Client: My target is an HTH araC/xylS-type domain-containing protein from Methylocystis bryophila: MARTTSSALPIRPTAVFVRGAYALIEANYQKELSITDISAALEIGPYHLMREFRRHIGIPMQALQSQFRVEFGKKLLRQGLPVAEVSLEAGFADQGHFTKRFREIVGAPAAAYQRNSQGVGA

The starting nanobody is: EVQLVESGGGQVETGGSLRLSCQASGSISSIVLVAWFRQRPGKEREFVATIGILYGSTTYGSSVKGRFTISRDNAKSTVYLQMNSLKPEDTAVYYCYALLDDDESWGQGTQVTVSS

Predicted starting complex, target first:
């Protein structure tokens, strides 16, 4: 593969690629958008992207995705949807994965969270 | 800041083709990539295709790979989505998206309806 056709690559701060990855995850966290897909879309190496993302954001890209999914799940739980339905709507493979991540991030089981959010009344 | 205007949506029969256009204006030198997303009825927005500005690299969602082609015309500041072999499940509002140095921009969307 010839690499001599361009000796003057555009200079963009690494932060723009981190922000781009953040935006793609934020806009699409419910779908399977892999790190490989994101790095290809941004035209940057996946190891470079993952390293710079963690350095700038403070958590791995997959952890950010989980945080967005759980936050969306909290909204659906407050609306009264069953936990099984919430897990799938939030983009988790199954209820077990959702329940585990929810407890890790929120500090309480999803069912308990739902009861507390609805026990206050209208 | 960048404004995106989509066009080319409409109704077509199964097996048909449509070409969507996304014309960019404003501070277009700040664009890092352009993408198409779609939102099917009752579903979340999903990735369709991207084209990178630096190398013209393209990426496609698995459900459209082989049927859709993203391309660009730099002289017109326009990105195209050629959609072939359309299916009813391709019915959606299609959104153009641009990632910018400091921000992002979304078009208002264009409806594509594929009838059986």
């Amino acid at each position: 593969m010839a690499r001599t056709t361009s000796s003057a690559l555009p200079i963009r701060p690494t932060a723009v690629f981190v922000r781009g990855a953040y935006a793609l995850i934020e806009a699409n966290y419910q779908k399977e958008l892999s790190i490989t897909d994101i790095s290809a879309a941004l035209e940057i190496g996946p190891y470079h992207l993952m390293r710079e993302f963690r350095r700038h954001i403070g958590i791995p890209m997959q952890a950010l995705q989980s945080q967005f999914r759980v936050e969306f799940g909290k909204k659906l739980l407050r609306q009264g949807l069953p936990v099984a339905e919430v897990s799938l709507e939030a983009g988790f493979a199954d209820q077990g994965h959702f329940t585990k991540r929810f407890r890790e991030i929120v500090g309480a089981p999803a069912a308990a969270y739902q009861r507390n959010s609805q026990g206050v009344g209208a | 800041e960048v404004q995106l205007v989509e066009s080319g949506g409409g109704q077509v029969e199964t097996g048909g083709s449509l070409r969507l256009s996304c014309q960019a204006s404003g501070s277009i030198s700040s664009i890092v990539l352009v993408a198409w997303f779609r939102q099917r009825p009752g579903k979340e927005r999903e990735f369709v295709a991207t084209i990178g500005i630096l190398y013209g690299s393209t990426t496609y969602g698995s459900s459209v790979k082989g049927r859709f082609t993203i391309s660009r015309d730099n002289a017109k500041s326009t990105v195209y989505l050629q959609m072939n072999s359309l299916k009813p499940e391709d019915t959606a509002v299609y959104y153009c998206y641009a990632l910018l140095d400091d921000d992002e921009s979304w078009g208002q969307g264009t409806q594509v309806t594929v009838s059986s």

How does it sit?

Consultant: Every structure and outcome here is computed, and none is experimentally confirmed. Numbering is sequential along each chain. The binder's CDR1 backbone hydrogen-bonds to target Arg12, and its CDR2 backbone, from Leu54 to Ser57, to target Glu43. In CDR3, Leu99 rests on target Gly20, while Asp101 forms a salt bridge with target Arg12 and a backbone hydrogen bond to target Arg19. Framework Phe37 and Phe47 lie against target Asn28 and Leu33.

Client: The opening round mutates the binder's leucine 99 to tyrosine and aspartate 101 to alanine. What happens?

Consultant: Predicted affinity falls. Alanine cannot keep the salt bridge, and tyrosine may crowd the target helix at Gly20. The variant has no reliable pose, so both reasons are inferences.

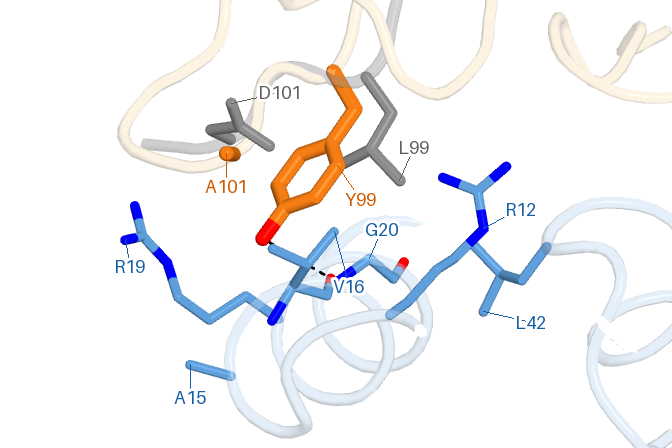
Leucine 99 to tyrosine and aspartate 101 to alanine, with old side chains gray, new ones orange, and target residues including Arg12 and Gly20 blue. Each close-up shows one of several predicted models, with close polar atoms joined by dashes; a bond that most other predictions lack is treated as absent in the text.

Client: What about isoleucine 31 to glutamine with threonine 59 to histidine?

Consultant: The pair is predicted to impair binding. Binder Ile31 holds target Arg12 through its backbone, and Thr59 only grazes target Asp37, Ala40 and Ala41. With the new placement uncertain, these contacts single out no cause.

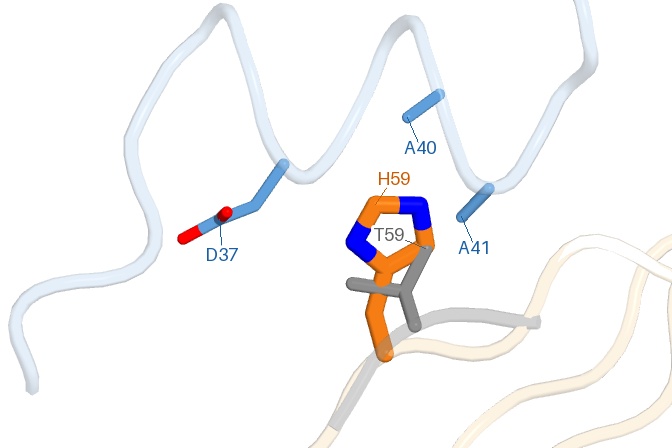
Threonine 59 to histidine beside target Asp37, Ala40 and Ala41.

Client: And leucine 33 to serine with aspartate 101 to tryptophan?

Consultant: This variant is less likely to bind, by the model. Serine probably gives up leucine's packing against target Ala41, and tryptophan removes the charge that pairs with target Arg12.

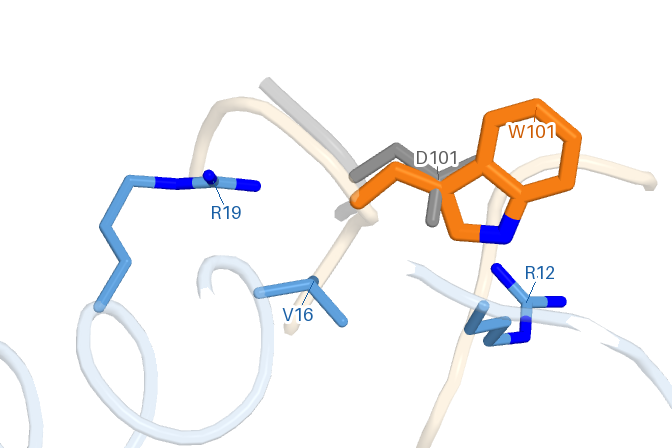
Aspartate 101 to tryptophan, overlaid on the earlier pose near target Arg12 and Arg19.

Client: How about leucine 54 to alanine with glutamate 104 to threonine?

Consultant: They are predicted to be advantageous, and this design becomes the incumbent, the best so far. Binder Ala54 keeps the backbone bond to target Glu43, which needs no large side chain. Thr104 loses glutamate's faint contact with target Ala23, and binder Glu46 gains a salt bridge to target Lys31. The binder may settle differently, but neither mutation can be credited alone.

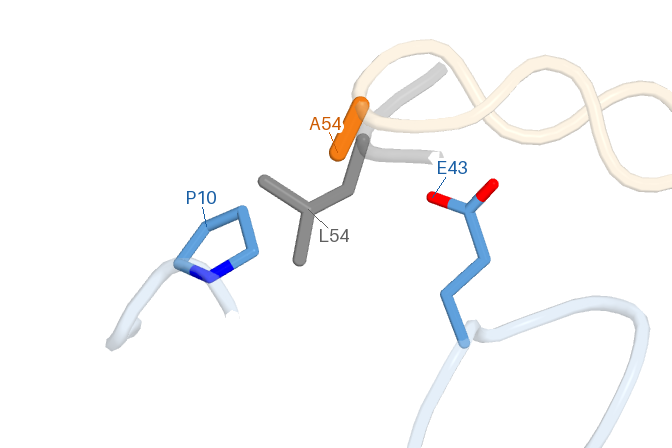
Leucine 54 to alanine near target Pro10 and Glu43.

Client: On that incumbent, what do tyrosine 55 to serine and aspartate 101 to glycine do?

Consultant: Predicted affinity falls sharply. The binder's Tyr55 ring lies against target Leu9 and Glu43, a surface serine is probably too small to cover. Glycine forfeits the salt bridge and may loosen CDR3.

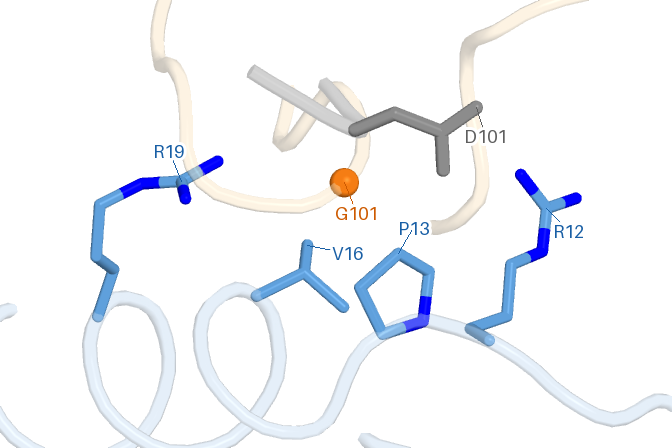
Aspartate 101 to glycine, overlaid on the earlier pose near target Arg12 and Arg19.

Client: And leucine 33 to phenylalanine with leucine 99 to lysine?

Consultant: They are predicted to be very damaging. In the incumbent, Leu33 touches target Ala41 and Leu42, while Leu99 nestles against target Val16, Arg19 and Gly20. A rigid ring may not fit the first site, and lysine would bring positive charge beside an arginine at the second.

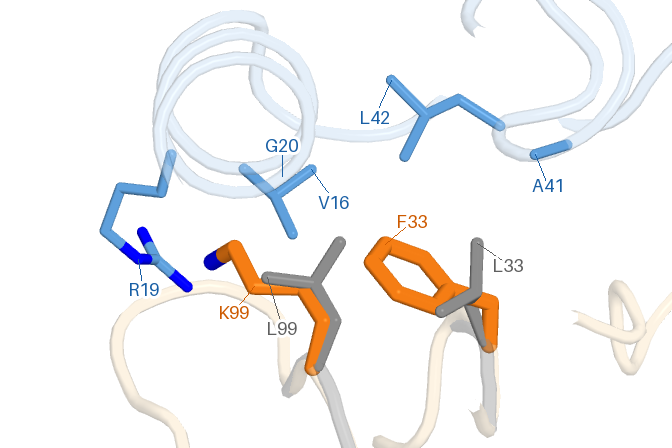
Leucine 33 to phenylalanine and leucine 99 to lysine, overlaid on the earlier pose near target Arg19 and Leu42.

Client: What of glycine 52 to aspartate with tyrosine 97 to leucine?

Consultant: The model makes binding far less likely. Binder Gly52 skims target Ala41 and Glu43, so aspartate could meet both crowding and like charge. Tyr97 only brushes target Ala23, leaving its share unclear.

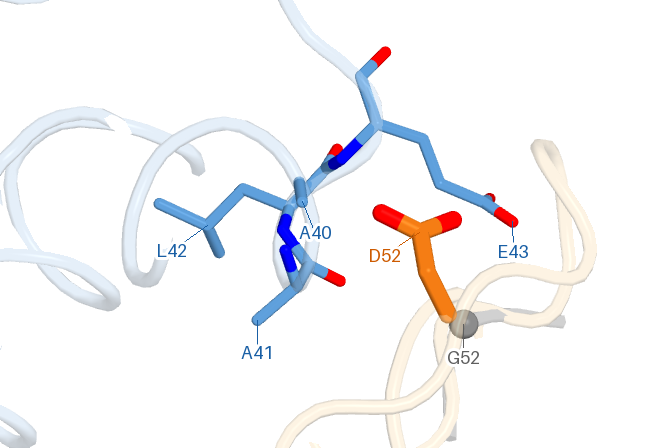
Glycine 52 to aspartate, overlaid on the earlier pose near target Ala41 and Glu43.

Client: Tyrosine 55 to methionine with tyrosine 97 to arginine?

Consultant: This is predicted to diminish binding greatly. Methionine may be a poor substitute for a flat ring against target Leu9 and Glu43, though the arginine could equally be responsible.

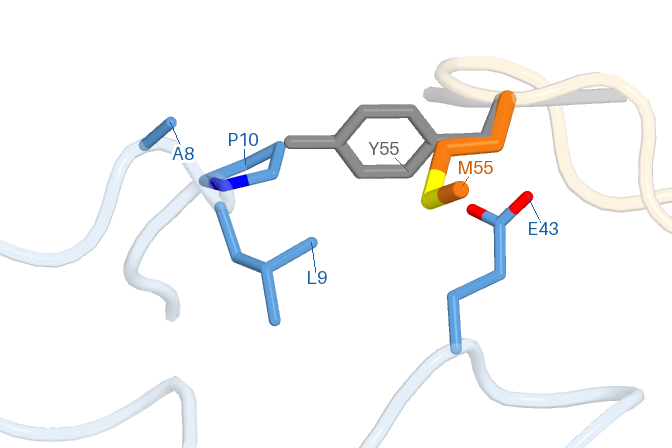
Tyrosine 55 to methionine, overlaid on the earlier pose near target Leu9 and Glu43.

Client: What does aspartate 103 to leucine do alone?

Consultant: It is predicted to be damaging. Binder Asp103 makes a backbone bond to target Arg19, which leucine could in principle keep. Aspartate may also shape the loop or attract that arginine.

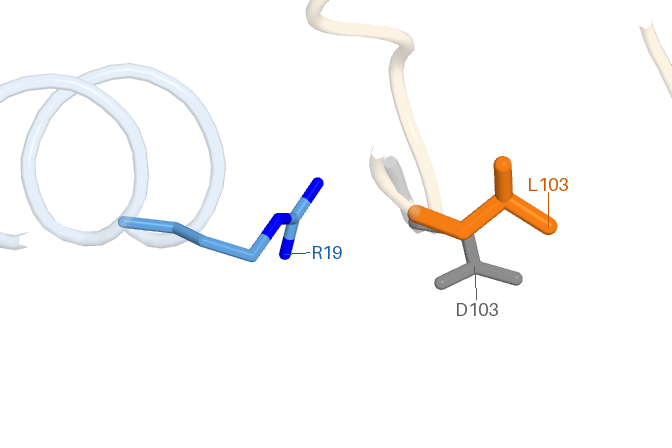
Aspartate 103 to leucine beside target Arg19.

Client: And glycine 52 to lysine with leucine 99 to tyrosine?

Consultant: There is a large fall in predicted affinity. Lysine might seem suited to target Glu43, yet variants with either charge at binder position 52 lose ground, hinting at limited room. However, tyrosine crowding target Gly20 could also explain this round.

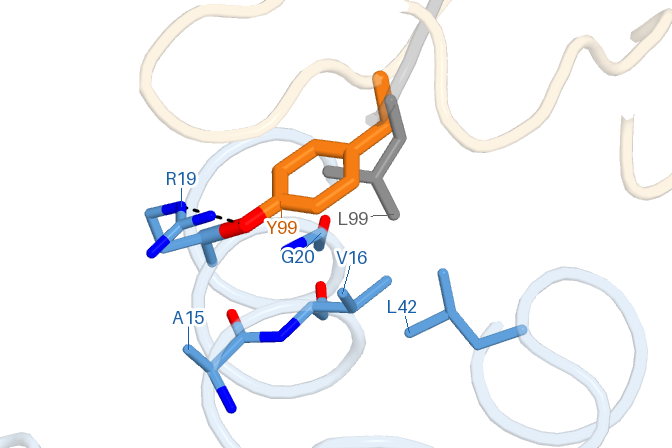
Leucine 99 to tyrosine near target Val16, Arg19 and Gly20.

Client: How do threonine 50 to arginine and tyrosine 55 to phenylalanine fare?

Consultant: They are predicted to impair binding severely. Binder Thr50 sits against target Ala41, where arginine may be too long. Phenylalanine keeps the ring, but the missing hydroxyl could matter too.

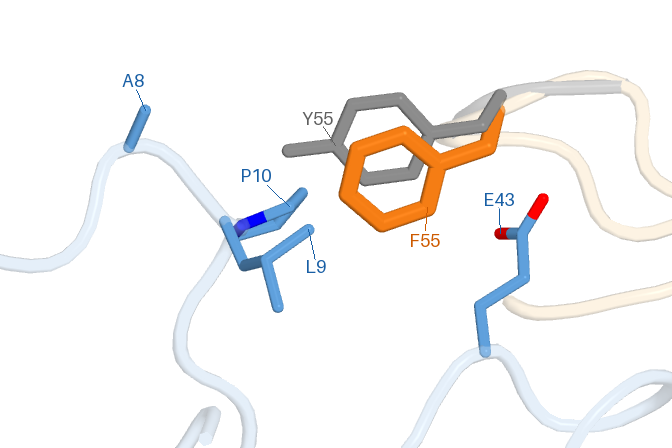
Tyrosine 55 to phenylalanine, overlaid on the earlier pose near target Leu9 and Glu43.

Client: Tyrosine 55 to arginine with aspartate 103 to glutamate?

Consultant: Binding becomes less likely, by the model. Any attraction to target Glu43 may not repay the lost ring, and glutamate's extra length could disturb the loop at target Arg19.

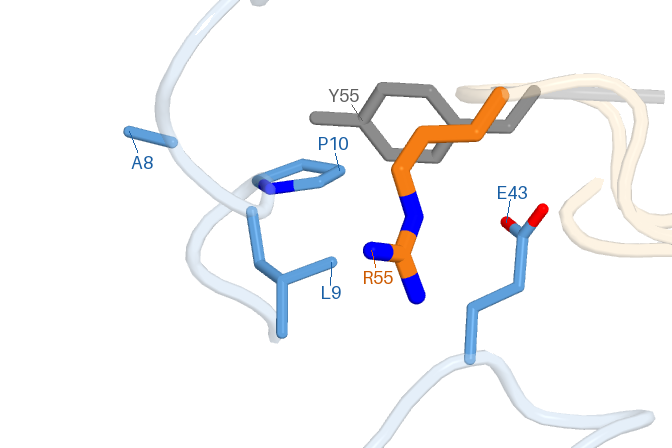
Tyrosine 55 to arginine near target Leu9 and Glu43.

Client: What about tyrosine 97 to arginine by itself?

Consultant: Predicted affinity falls steeply, so this mutation could account for the earlier loss alongside methionine. Tyrosine's light touch on target Ala23 does not explain it. Perhaps the ring supports the binder's own CDR3.

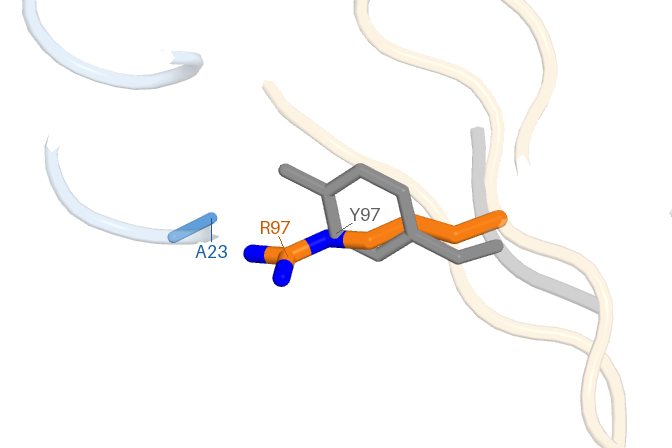
Tyrosine 97 to arginine beside target Ala23.

Client: And aspartate 102 to tyrosine?

Consultant: It is predicted to boost binding and joins the incumbent. The aspartate hardly reaches target Arg19, whereas tyrosine packs against target Pro13, plausibly because aromatic rings sit well on proline. Binder Asp101 also meets that proline, and Ser29 regains a backbone bond to target Arg12. Packing is lost between binder Glu44 and target Phe72, and between binder Tyr55 and target Leu9.

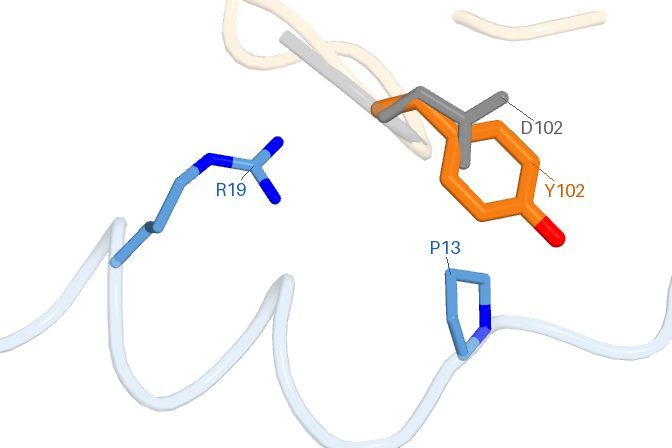
Aspartate 102 to tyrosine near target Pro13 and Arg19.

Client: What do leucine 33 to methionine and leucine 100 to glutamate do?

Consultant: Predicted affinity rises, and both carry forward. Binder Met33 keeps the packing on target Ala41 and Leu42. Glu100 keeps the backbone bond to target Arg19, which gains a hydrogen bond from binder Thr104. Methionine's flexibility or added negative charge near the arginine may help, but this round cannot separate them.

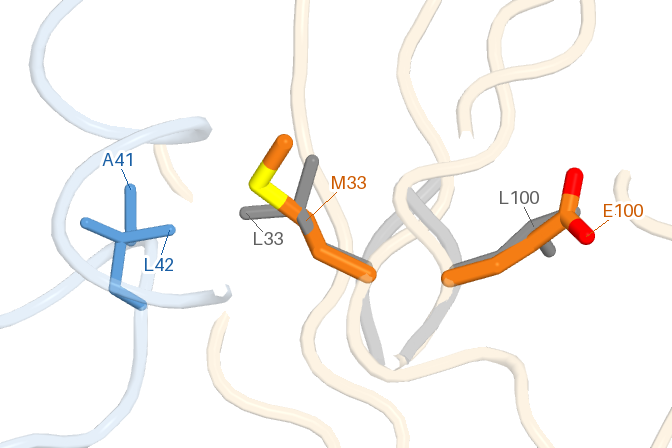
Leucine 33 to methionine and leucine 100 to glutamate, with target Ala41 and Leu42.

Client: And valine 34 to methionine with threonine 59 to leucine?

Consultant: The pair is predicted to improve binding and is kept. Binder Thr59 packs only against target Ala41, while leucine also reaches target Leu33 and Asp37. Binder Glu44 gains a hydrogen bond to target Tyr29, though Met33 and Thr50 lose their packing on target Ala41. Leucine's broader nonpolar surface is a plausible cause. Position 34 has no stable target contact before or after, but could act indirectly.

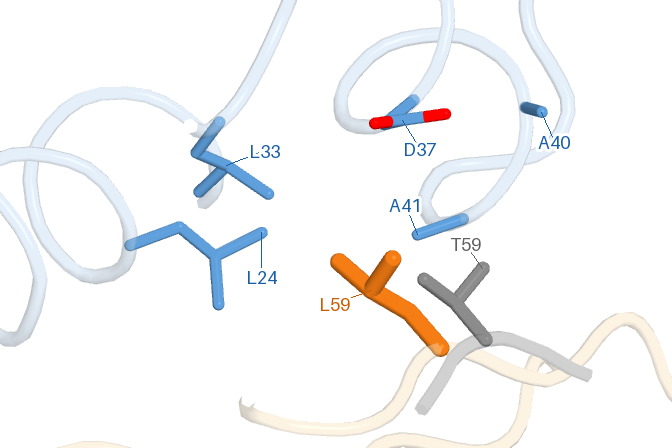
Threonine 59 to leucine near target Leu33, Asp37 and Ala41.

Client: Which design is best overall?

Consultant: This incumbent, which has a confidently modelled interface and is predicted to bind far better than the start: EVQLVESGGGQVETGGSLRLSCQASGSISSIVMMAWFRQRPGKEREFVATIGIAYGSTLYGSSVKGRFTISRDNAKSTVYLQMNSLKPEDTAVYYCYALEDYDTSWGQGTQVTVSS

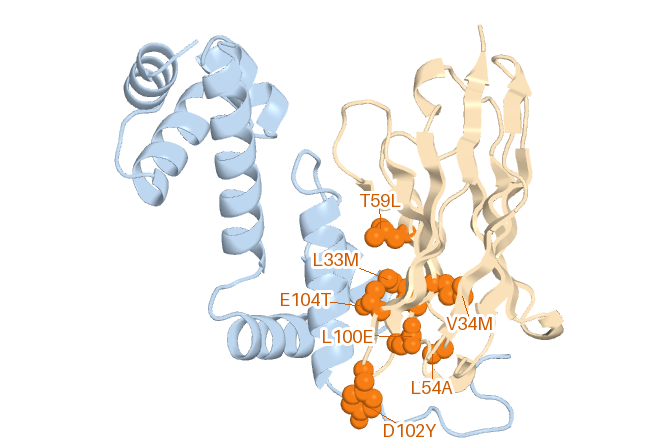
The final complex, with the target pale blue, the binder pale orange and side chains that differ from the start as orange spheres.

Client: What does this target want from a binder?

Consultant: The predictions favor backbone hydrogen bonds from CDR1 to target Arg12, CDR2 to target Glu43 and CDR3 to target Arg19. They favor an acidic CDR3 that keeps Asp101 and Asp103, with Tyr102 against target Pro13. Medium-sized nonpolar side chains appear to suit binder positions 33, 59 and 99, and alanine suffices at 54.

The clearest things to avoid in the binder are arginine in place of Tyr97 and leucine at 103, each predicted to be damaging alone. Paired mutations argue more tentatively for keeping Tyr55 and avoiding bulk or charge at 50, 52 and 99.